A nanobody against GrpE: review of the design steps

The starting design is a 125-residue nanobody modelled against the bacterial nucleotide exchange factor GrpE. It sits with its CDR3 loop across a helical face of the target and along a neighbouring loop, supported by CDR1, CDR2 and a few framework residues. Every structure here, and every gain, loss or lack of effect, is a computational estimate rather than a measurement.

Target sequence: METPEKSELDLANERAEEFENKYLRAHAEMQNIQRRANEERQTIQRYRSQDLAKKILPSLDNLERALQVEGLTEDVKKGLEMVQESLIQALKEEGVEEVATDVFDP

Starting design: QVQLVESGGGSVQAGGSLRLSCVASGDISDLNARGWFRQAPGKEREGVAALNTRDGSTYYADSVKGRFTVSLDNAKNTVYLQMNSLKPEDTALYYCAAFFLVLIRGEYRALLNYWGQGTQVTVSA

Predicted starting complex, target first:
Amino acid sequence: METPEKSELDLANERAEEFENKYLRAHAEMQNIQRRANEERQTIQRYRSQDLAKKILPSLDNLERALQVEGLTEDVKKGLEMVQESLIQALKEEGVEEVATDVFDP
Amino acid sequence: QVQLVESGGGSVQAGGSLRLSCVASGDISDLNARGWFRQAPGKEREGVAALNTRDGSTYYADSVKGRFTVSLDNAKNTVYLQMNSLKPEDTALYYCAAFFLVLIRGEYRALLNYWGQGTQVTVSA
Repeated sequence: METPEKSELDLANERAEEFENKYLRAHAEMQNIQRRANEERQTIQRYRSQDLAKKILPSLDNLERALQVEGLTEDVKKGLEMVQESLIQALKEEGVEEVATDVFDP
Repeated sequence: QVQLVESGGGSVQAGGSLRLSCVASGDISDLNARGWFRQAPGKEREGVAALNTRDGSTYYADSVKGRFTVSLDNAKNTVYLQMNSLKPEDTALYYCAAFFLVLIRGEYRALLNYWGQGTQVTVSA
């Protein structure tokens, strides 16, 4: 034999490396797909939360105006303040950011 | 889509002045406040000045009172920060913000914050 063929072992090793490379490429592509899907999902959630928050702002304005009505009992005032806090907490749980307001303290 | 773009930052010697501008685009009509925050290296971001866009009330951090003035040009949808008598401790990245300010039990809470990218202010001794 003047030009011997690759051994059966050599061919098996080449095929194993080929499959390993295909596996690594497929795994990387799957990770990229998952990453892109997660990024898109987070972006959609962010926009939806801001839309809802903007629709709730008139209600927060109305609650603040209601708290300025004269003659409120302390129980009613406390109840309205609890509603304000509940709405703000719900917005925060949906991802609406609250920022430190030290500059606004009297 | 709300976008805020700051400009007017730069380097200046102590005692100098700078005027920052922040142009807003998109629908911010539901928001009732515009403000300026800053962050120096290794420090937390802090409030500098704010303006209530409904009644024109202004608020300042103690460290800048008398030296900084916040103002609004509604026609240009632009808020300004006039910084006078600058000190090295004013060196920071300055951000403008638009937000919804609500008063609860005597405390202001700031929600739904939109931020600019920041403009650097450097004050040398």

Numbering runs sequentially along each chain and follows no antibody scheme. In CDR3, the binder's Phe100 rests on the target's Leu57, Leu60 and Asp61, while its Arg105 and Arg109 form salt bridges with target glutamates. The binder's Ala110 and Leu112 pair backbone to backbone with the target's Val99 and Glu97. Several CDR2 and CDR3 side chains gather around the target's Phe104. Each step mutates the current lead, meaning the best design so far, which is initially the starting design.

Step 1. With the current lead as the baseline, E107Y keeps predicted affinity about level. Neither glutamate nor tyrosine at this CDR3 position holds a steady contact with the target, which probably explains why exchanging a charge for a ring matters so little. The lead is unchanged.

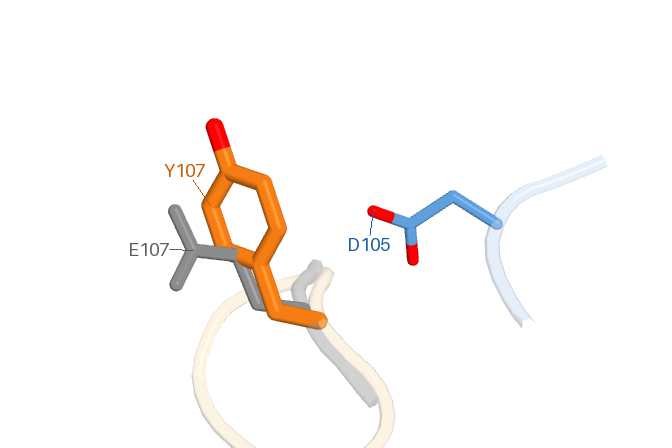
E107Y beside the target's Asp105, with the old side chain in gray, the new one in orange and target residues in blue. These views use one predicted model apiece and draw its polar contacts as dashes; the text goes by what most predictions agree on, which may be fewer bonds.

Step 2. Against the current lead, Y108R in CDR3 is predicted to leave binding much the same. Like tyrosine, arginine packs on the target's Phe104 and hydrogen-bonds to its Thr101 through the backbone, a bond that needs no particular side chain. The binder's Leu101, Leu112 and Asn113 lose some packing at no clear cost. The mutation is not kept.

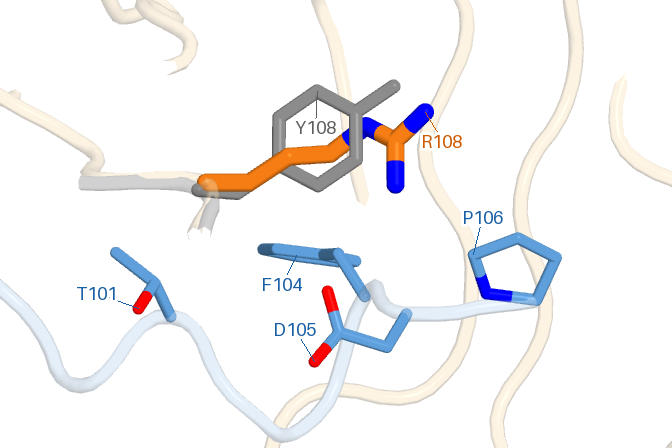
Y108R with the target's Thr101, Phe104, Asp105 and Pro106.

Step 3. The Y108L variant, built from the current lead, is modelled as neither clearly stronger nor weaker. Leucine keeps the backbone bond to the target's Thr101 but leaves its Phe104, as do the binder's Phe99 and Leu101. New contacts may compensate, including a backbone bond from the binder's Tyr60 to the target's Asp105. The lead stays.

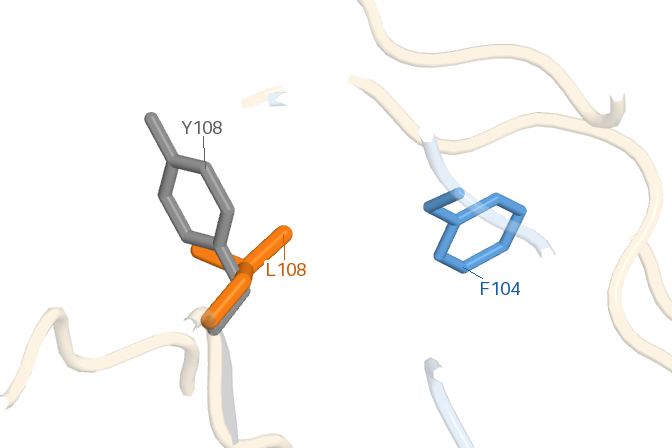
Y108L with the target's Phe104.

Step 4. The L111A variant is predicted to bind far worse and is dropped. In the lead, this CDR3 leucine packs against the target's Ile88 and Glu98, bridging helix and loop. With alanine, no reliable bound arrangement emerges. A lone methyl group probably leaves that space unfilled.

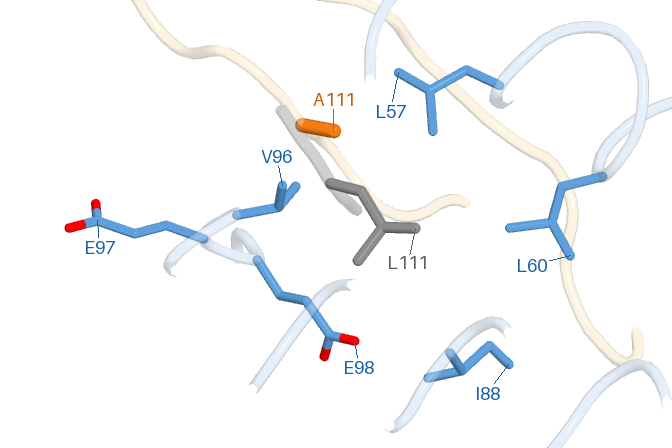
L111A with the target's Leu57, Leu60, Ile88, Val96, Glu97 and Glu98.

Step 5. Together, D30N, Y59H, L101V and L111F leave predicted affinity about as it is. In CDR1, Asn30 settles against the target's Lys54, which aspartate only grazes. His59 in CDR2 and Val101 in CDR3 retain the target's Phe104, and the histidine adds its Val103. Phe111 keeps the leucine's partners and reaches the target's Val96, while the binder's Leu112 loses the target's Ala53. A larger hydrophobic residue evidently fits at 111, but the set is not adopted.

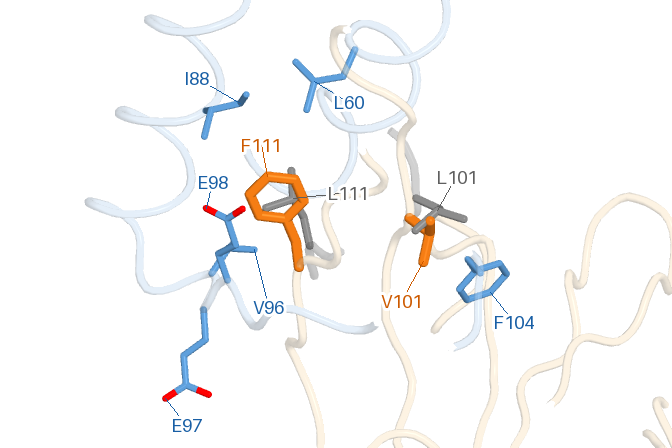
L111F and L101V with the target's Leu60, Ile88, Val96, Glu97, Glu98 and Phe104.

Step 6. Combining Y59E, L101P, L111F and Y114R lowers predicted affinity relative to the current lead, and the binder's placement becomes uncertain. Two of the replaced residues, Tyr59 and Leu101, pack on the target's Phe104, and a third, Tyr114 in CDR3, lies against its Gln50 and Lys54. Since step 5 tolerates L111F, suspicion falls on the new charges or the proline, though none is isolated. The set is discarded.

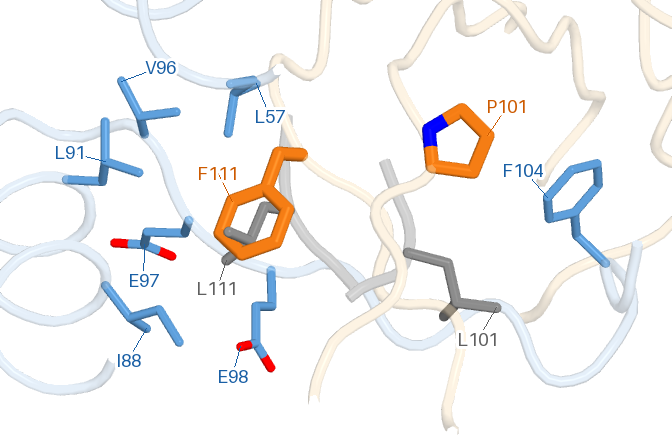
L111F and L101P with the target's Leu57, Ile88, Leu91, Val96, Glu97, Glu98 and Phe104.

Step 7. A50I, R54M, F100I and R109P are predicted to make a far poorer binder, with no dependable model of the complex. In CDR2, Ala50 touches the target's Phe104 and Arg54 only brushes its Asp61. In CDR3, the mutations remove the ring lying on the target's Leu57 and Leu60 and the charge that pairs with its Glu85 and Glu98. Any of these could contribute, and none is kept.

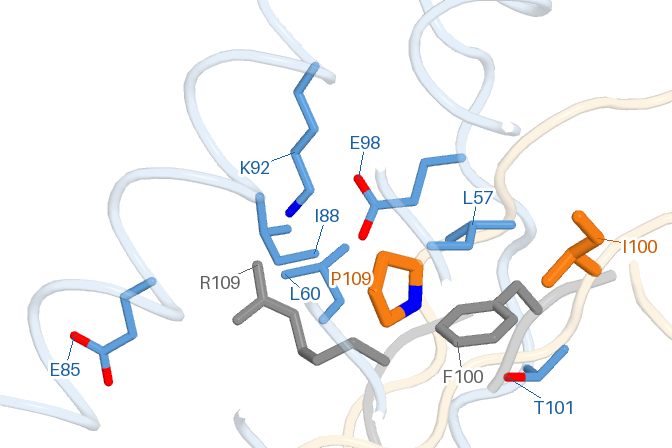
R109P and F100I with the target's Leu57, Leu60, Glu85, Ile88, Lys92, Glu98 and Thr101.

Step 8. The variant carrying R54Y, Y59L, F100L and R105Y is computed to be weaker than the current lead. It gives up two arginines near acidic target residues, including the binder's Arg105, which packs on the target's Glu81 and pairs with its Glu85. It also trades two interface rings for leucines. No trustworthy structure is available to separate these effects, and the lead stands.

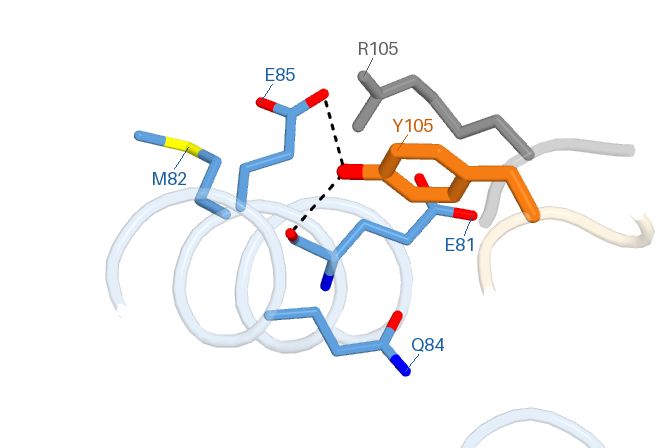
R105Y with the target's Glu81, Met82, Gln84 and Glu85.

Step 9. The L111R variant is expected to bind far worse and is rejected. Arginine might seem a good partner for the target's Glu98, but the leucine it replaces also packs on the target's Ile88, and the model finds no convincing way to seat the variant. Length alone seems insufficient here, probably because a charge is costly in a largely nonpolar site.

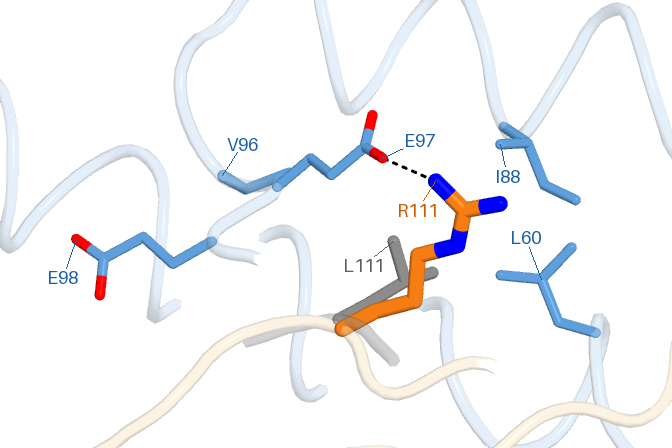
L111R with the target's Leu60, Ile88, Val96, Glu97 and Glu98.

Step 10. R109L weakens predicted affinity and is not carried forward. The binder's Arg109 forms salt bridges with the target's Glu85 and Glu98, although it also sits near the like-charged Lys92. Leucine can make neither bridge, and the binding mode is left unresolved. The attraction to the glutamates appears to outweigh the repulsion.

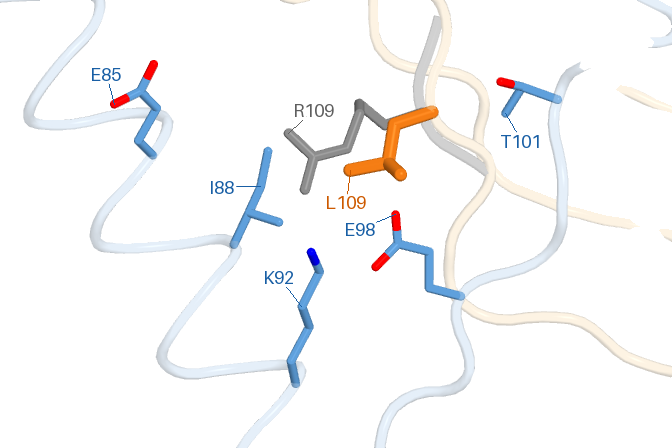
R109L with the target's Glu85, Ile88, Lys92, Glu98 and Thr101.

Step 11. Taken together, D27E, Y108L, L111A and L112Y lower predicted affinity sharply, leaving no well-defined complex. In the lead, Asp27 in CDR1 makes a backbone hydrogen bond to the target's Lys54, and Leu112 packs on the target's Gln50, Ala53 and Lys54. Alone, Y108L is neutral and L111A very damaging, so the alanine could account for the loss. Little can be inferred about D27E or L112Y, and all four are dropped.

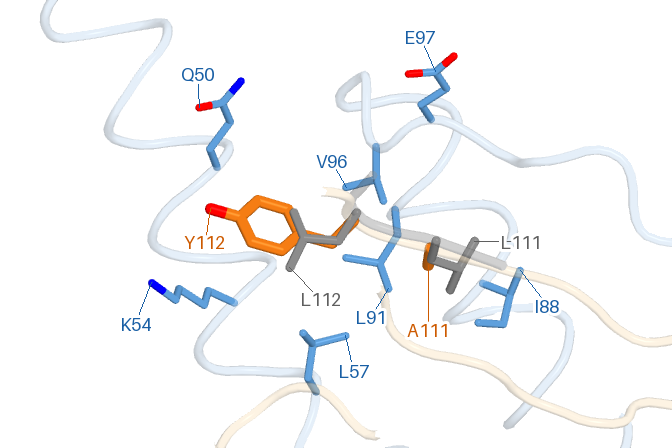
L112Y and L111A with the target's Gln50, Lys54, Leu57, Ile88, Leu91, Val96 and Glu97.

Step 12. Against the current lead, L111M is predicted to leave binding essentially unchanged. Methionine retains the target's Ile88 and Glu98 and adds its Val96, as phenylalanine does. This fits a site that needs nonpolar bulk but accepts several shapes. Leucine stays.

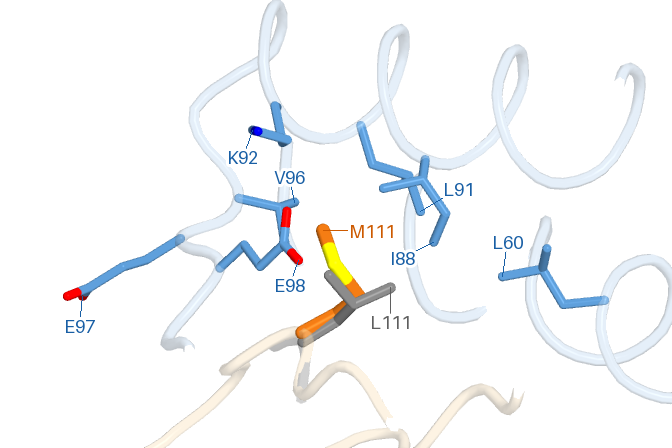
L111M with the target's Leu60, Ile88, Leu91, Lys92, Val96, Glu97 and Glu98.

Step 13. The variant with D30N, F99M, I104V and L112F is modelled as the stronger binder and becomes the current lead. Asn30 hydrogen-bonds to the backbone of the target's Lys54 and packs on its Leu57 and Pro58, where aspartate hardly engages. In CDR3, Met99 keeps the contact with the target's Phe104, while the shorter Val104 only skims the helix around the target's Gln84 and Ile88. Phe112 keeps the target's Ala53 and Lys54 and reaches its Leu57 and Val96, though the Gln50 contact and Glu97 backbone bond are absent from this model. Fuller packing around the target's Leu57 is a plausible cause, but no single mutation can be credited.

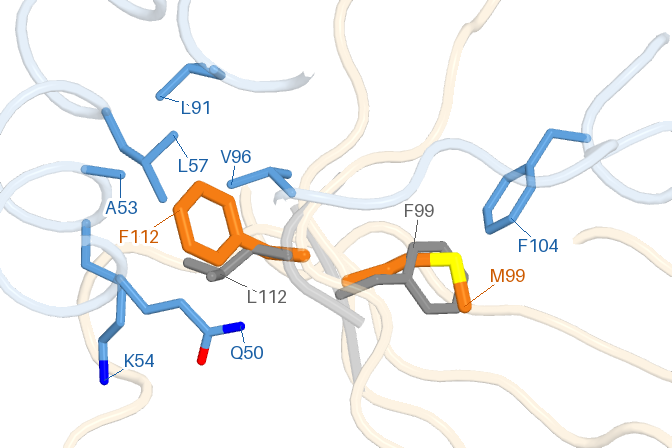
L112F and F99M with the target's Gln50, Ala53, Lys54, Leu57, Leu91, Val96 and Phe104.

Step 14. The A50H, Y59F, Y108K and N113I variant is predicted to bind worse. His50 and Lys108 still touch the target's Phe104, and Ile113 in CDR3 keeps the asparagine's contact with the target's Val99. However, Phe59 holds only the target's Val103 and loses its Phe104, position 108 loses its backbone bond to the target's Thr101, and Phe112 slips off the target's Leu57. These scattered losses may add up, and the lead is retained.

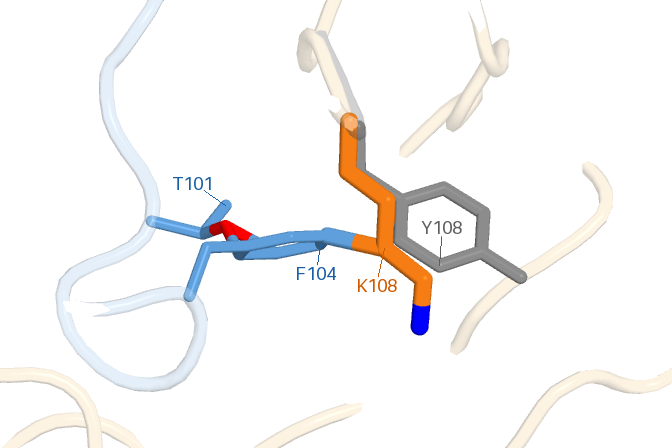
Y108K with the target's Thr101 and Phe104.

Step 15. F100L greatly weakens predicted affinity and is discarded. The binder's phenylalanine covers the target's Leu57, Leu60 and Asp61, whereas the leucine variant cannot be placed with any certainty. Hydrophobicity alone seems inadequate, and the broad ring is probably needed. This agrees with steps 7 and 8, which also remove it.

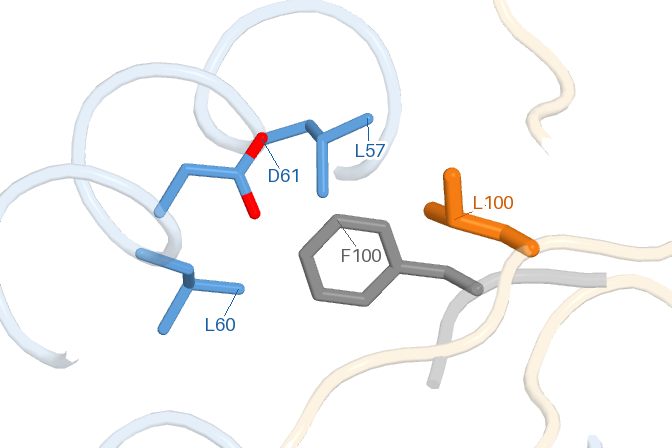
F100L with the target's Leu57, Leu60 and Asp61.

Step 16. With the current lead as the baseline, E107Y again keeps predicted affinity about level. The position still has no lasting contact with the target. The binder's Arg109 picks up packing on the target's Ile88 without clear benefit, so Glu107 remains.

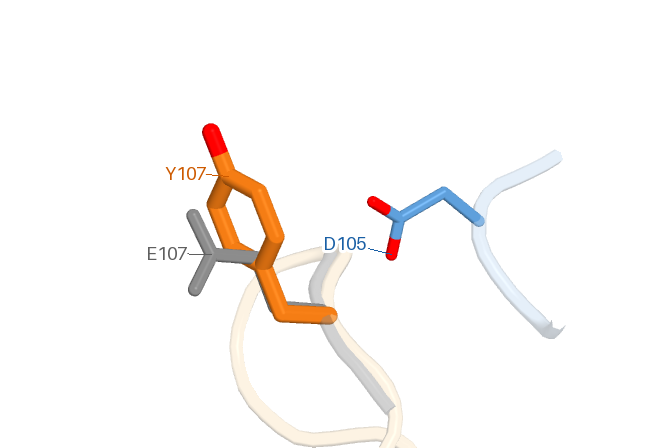
E107Y with the target's Asp105.

Step 17. Against the current lead, N113P is predicted to give a far better binder, and it becomes the new lead. Asparagine packs on the target's Val99, while proline packs on both Val99 and Glu97. Elsewhere, the binder's framework Phe37 gains contact with the target's Val99 and Thr101, and its Leu103 gains a backbone hydrogen bond to the target's Glu64. Proline restricts the backbone and may hold CDR3 in a shape suited to the target's loop.

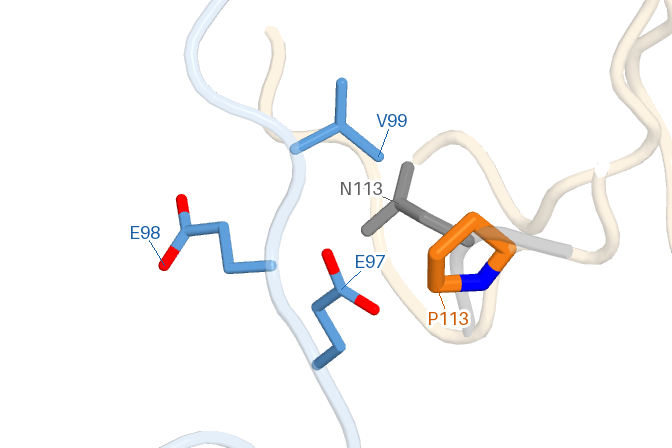
N113P with the target's Glu97, Glu98 and Val99.

Step 18. The variant with N30W, A50F, L101F and L111R is computed to be far weaker than the current lead, and its position on the target is unclear. It removes Asn30's hydrogen bond and enlarges two side chains beside the target's Phe104. It also repeats L111R, which is very damaging alone in step 9, so the new rings cannot be judged separately. Nothing is kept.

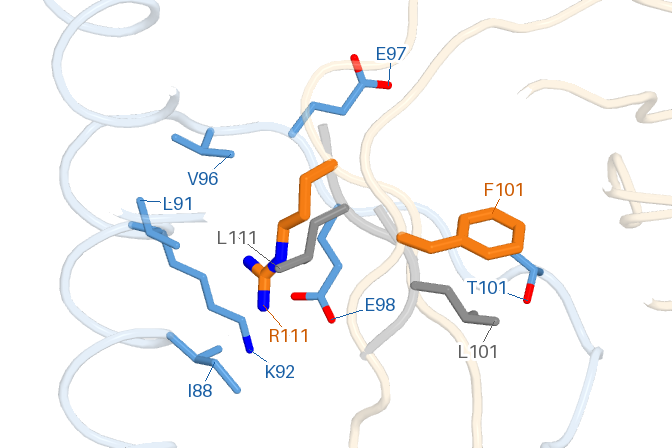
L111R and L101F with the target's Ile88, Leu91, Lys92, Val96, Glu97, Glu98 and Thr101.

Step 19. The Y114V variant is predicted to bind worse and is not adopted. In the current lead, the tyrosine only grazes the target's Lys54, and valine makes no steady contact. The backbone hydrogen bond from the binder's Asp27 to that lysine also disappears. The ring may help organize this edge of the interface more than its light contact suggests.

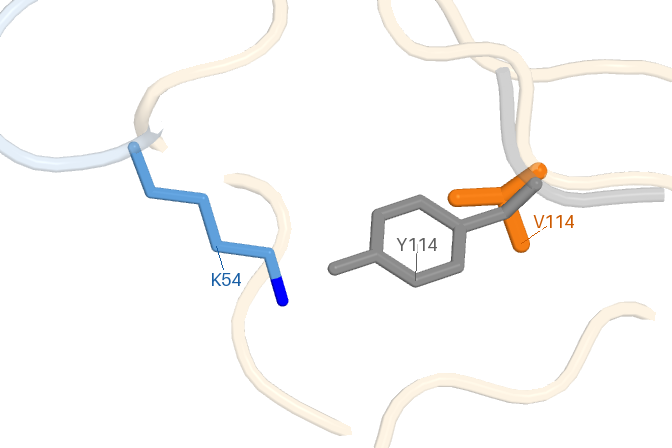
Y114V with the target's Lys54.

The best design overall is the lead from step 17, carrying D30N, F99M, I104V, L112F and N113P. It is predicted to bind far better than the starting design, and its interface is modelled with confidence.

Final design: QVQLVESGGGSVQAGGSLRLSCVASGDISNLNARGWFRQAPGKEREGVAALNTRDGSTYYADSVKGRFTVSLDNAKNTVYLQMNSLKPEDTALYYCAAMFLVLVRGEYRALFPYWGQGTQVTVSA

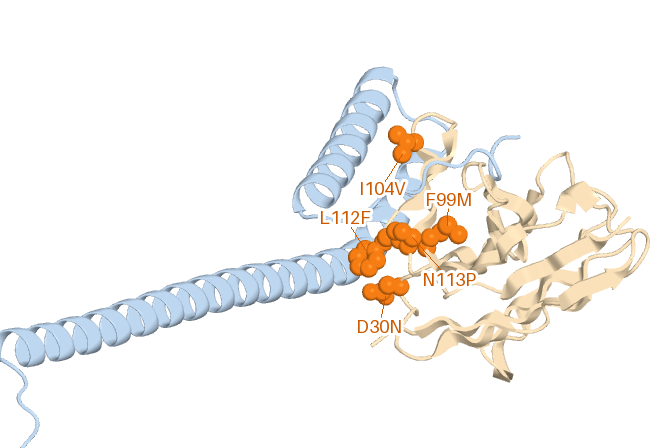
The whole final complex, with the target in pale blue, the binder in pale orange and the side chains that differ from the start as orange spheres.

For this target, the predictions favor a CDR3 that covers the nonpolar helical surface while pairing backbones with the loop at the target's Glu97 and Val99. On the binder, they favor phenylalanine at 100, over the target's Leu57 and Leu60, and a bulky nonpolar residue at 111, against its Ile88. Leucine and methionine both serve at 111, as does phenylalanine in one combination. Proline at 113 gives the clearest single gain. Asn30 and Phe112 add packing around the target's Lys54 and Leu57, although their benefit is seen only within a group of mutations.

Around this core, the models favor keeping the binder's Arg109 near the target's Glu98 and retaining Tyr114. In the final model, the binder's Arg54 and Arg105 also pair with the target's Asp61 and Glu85, and its residues 50, 59, 99, 101 and 108 pack around the target's Phe104. Binder positions 107 and 108 tolerate the single substitutions tried. The predictions argue against shrinking or charging 111, replacing the ring at 100 or 114 with a smaller aliphatic side chain, and removing the positive charge at 109.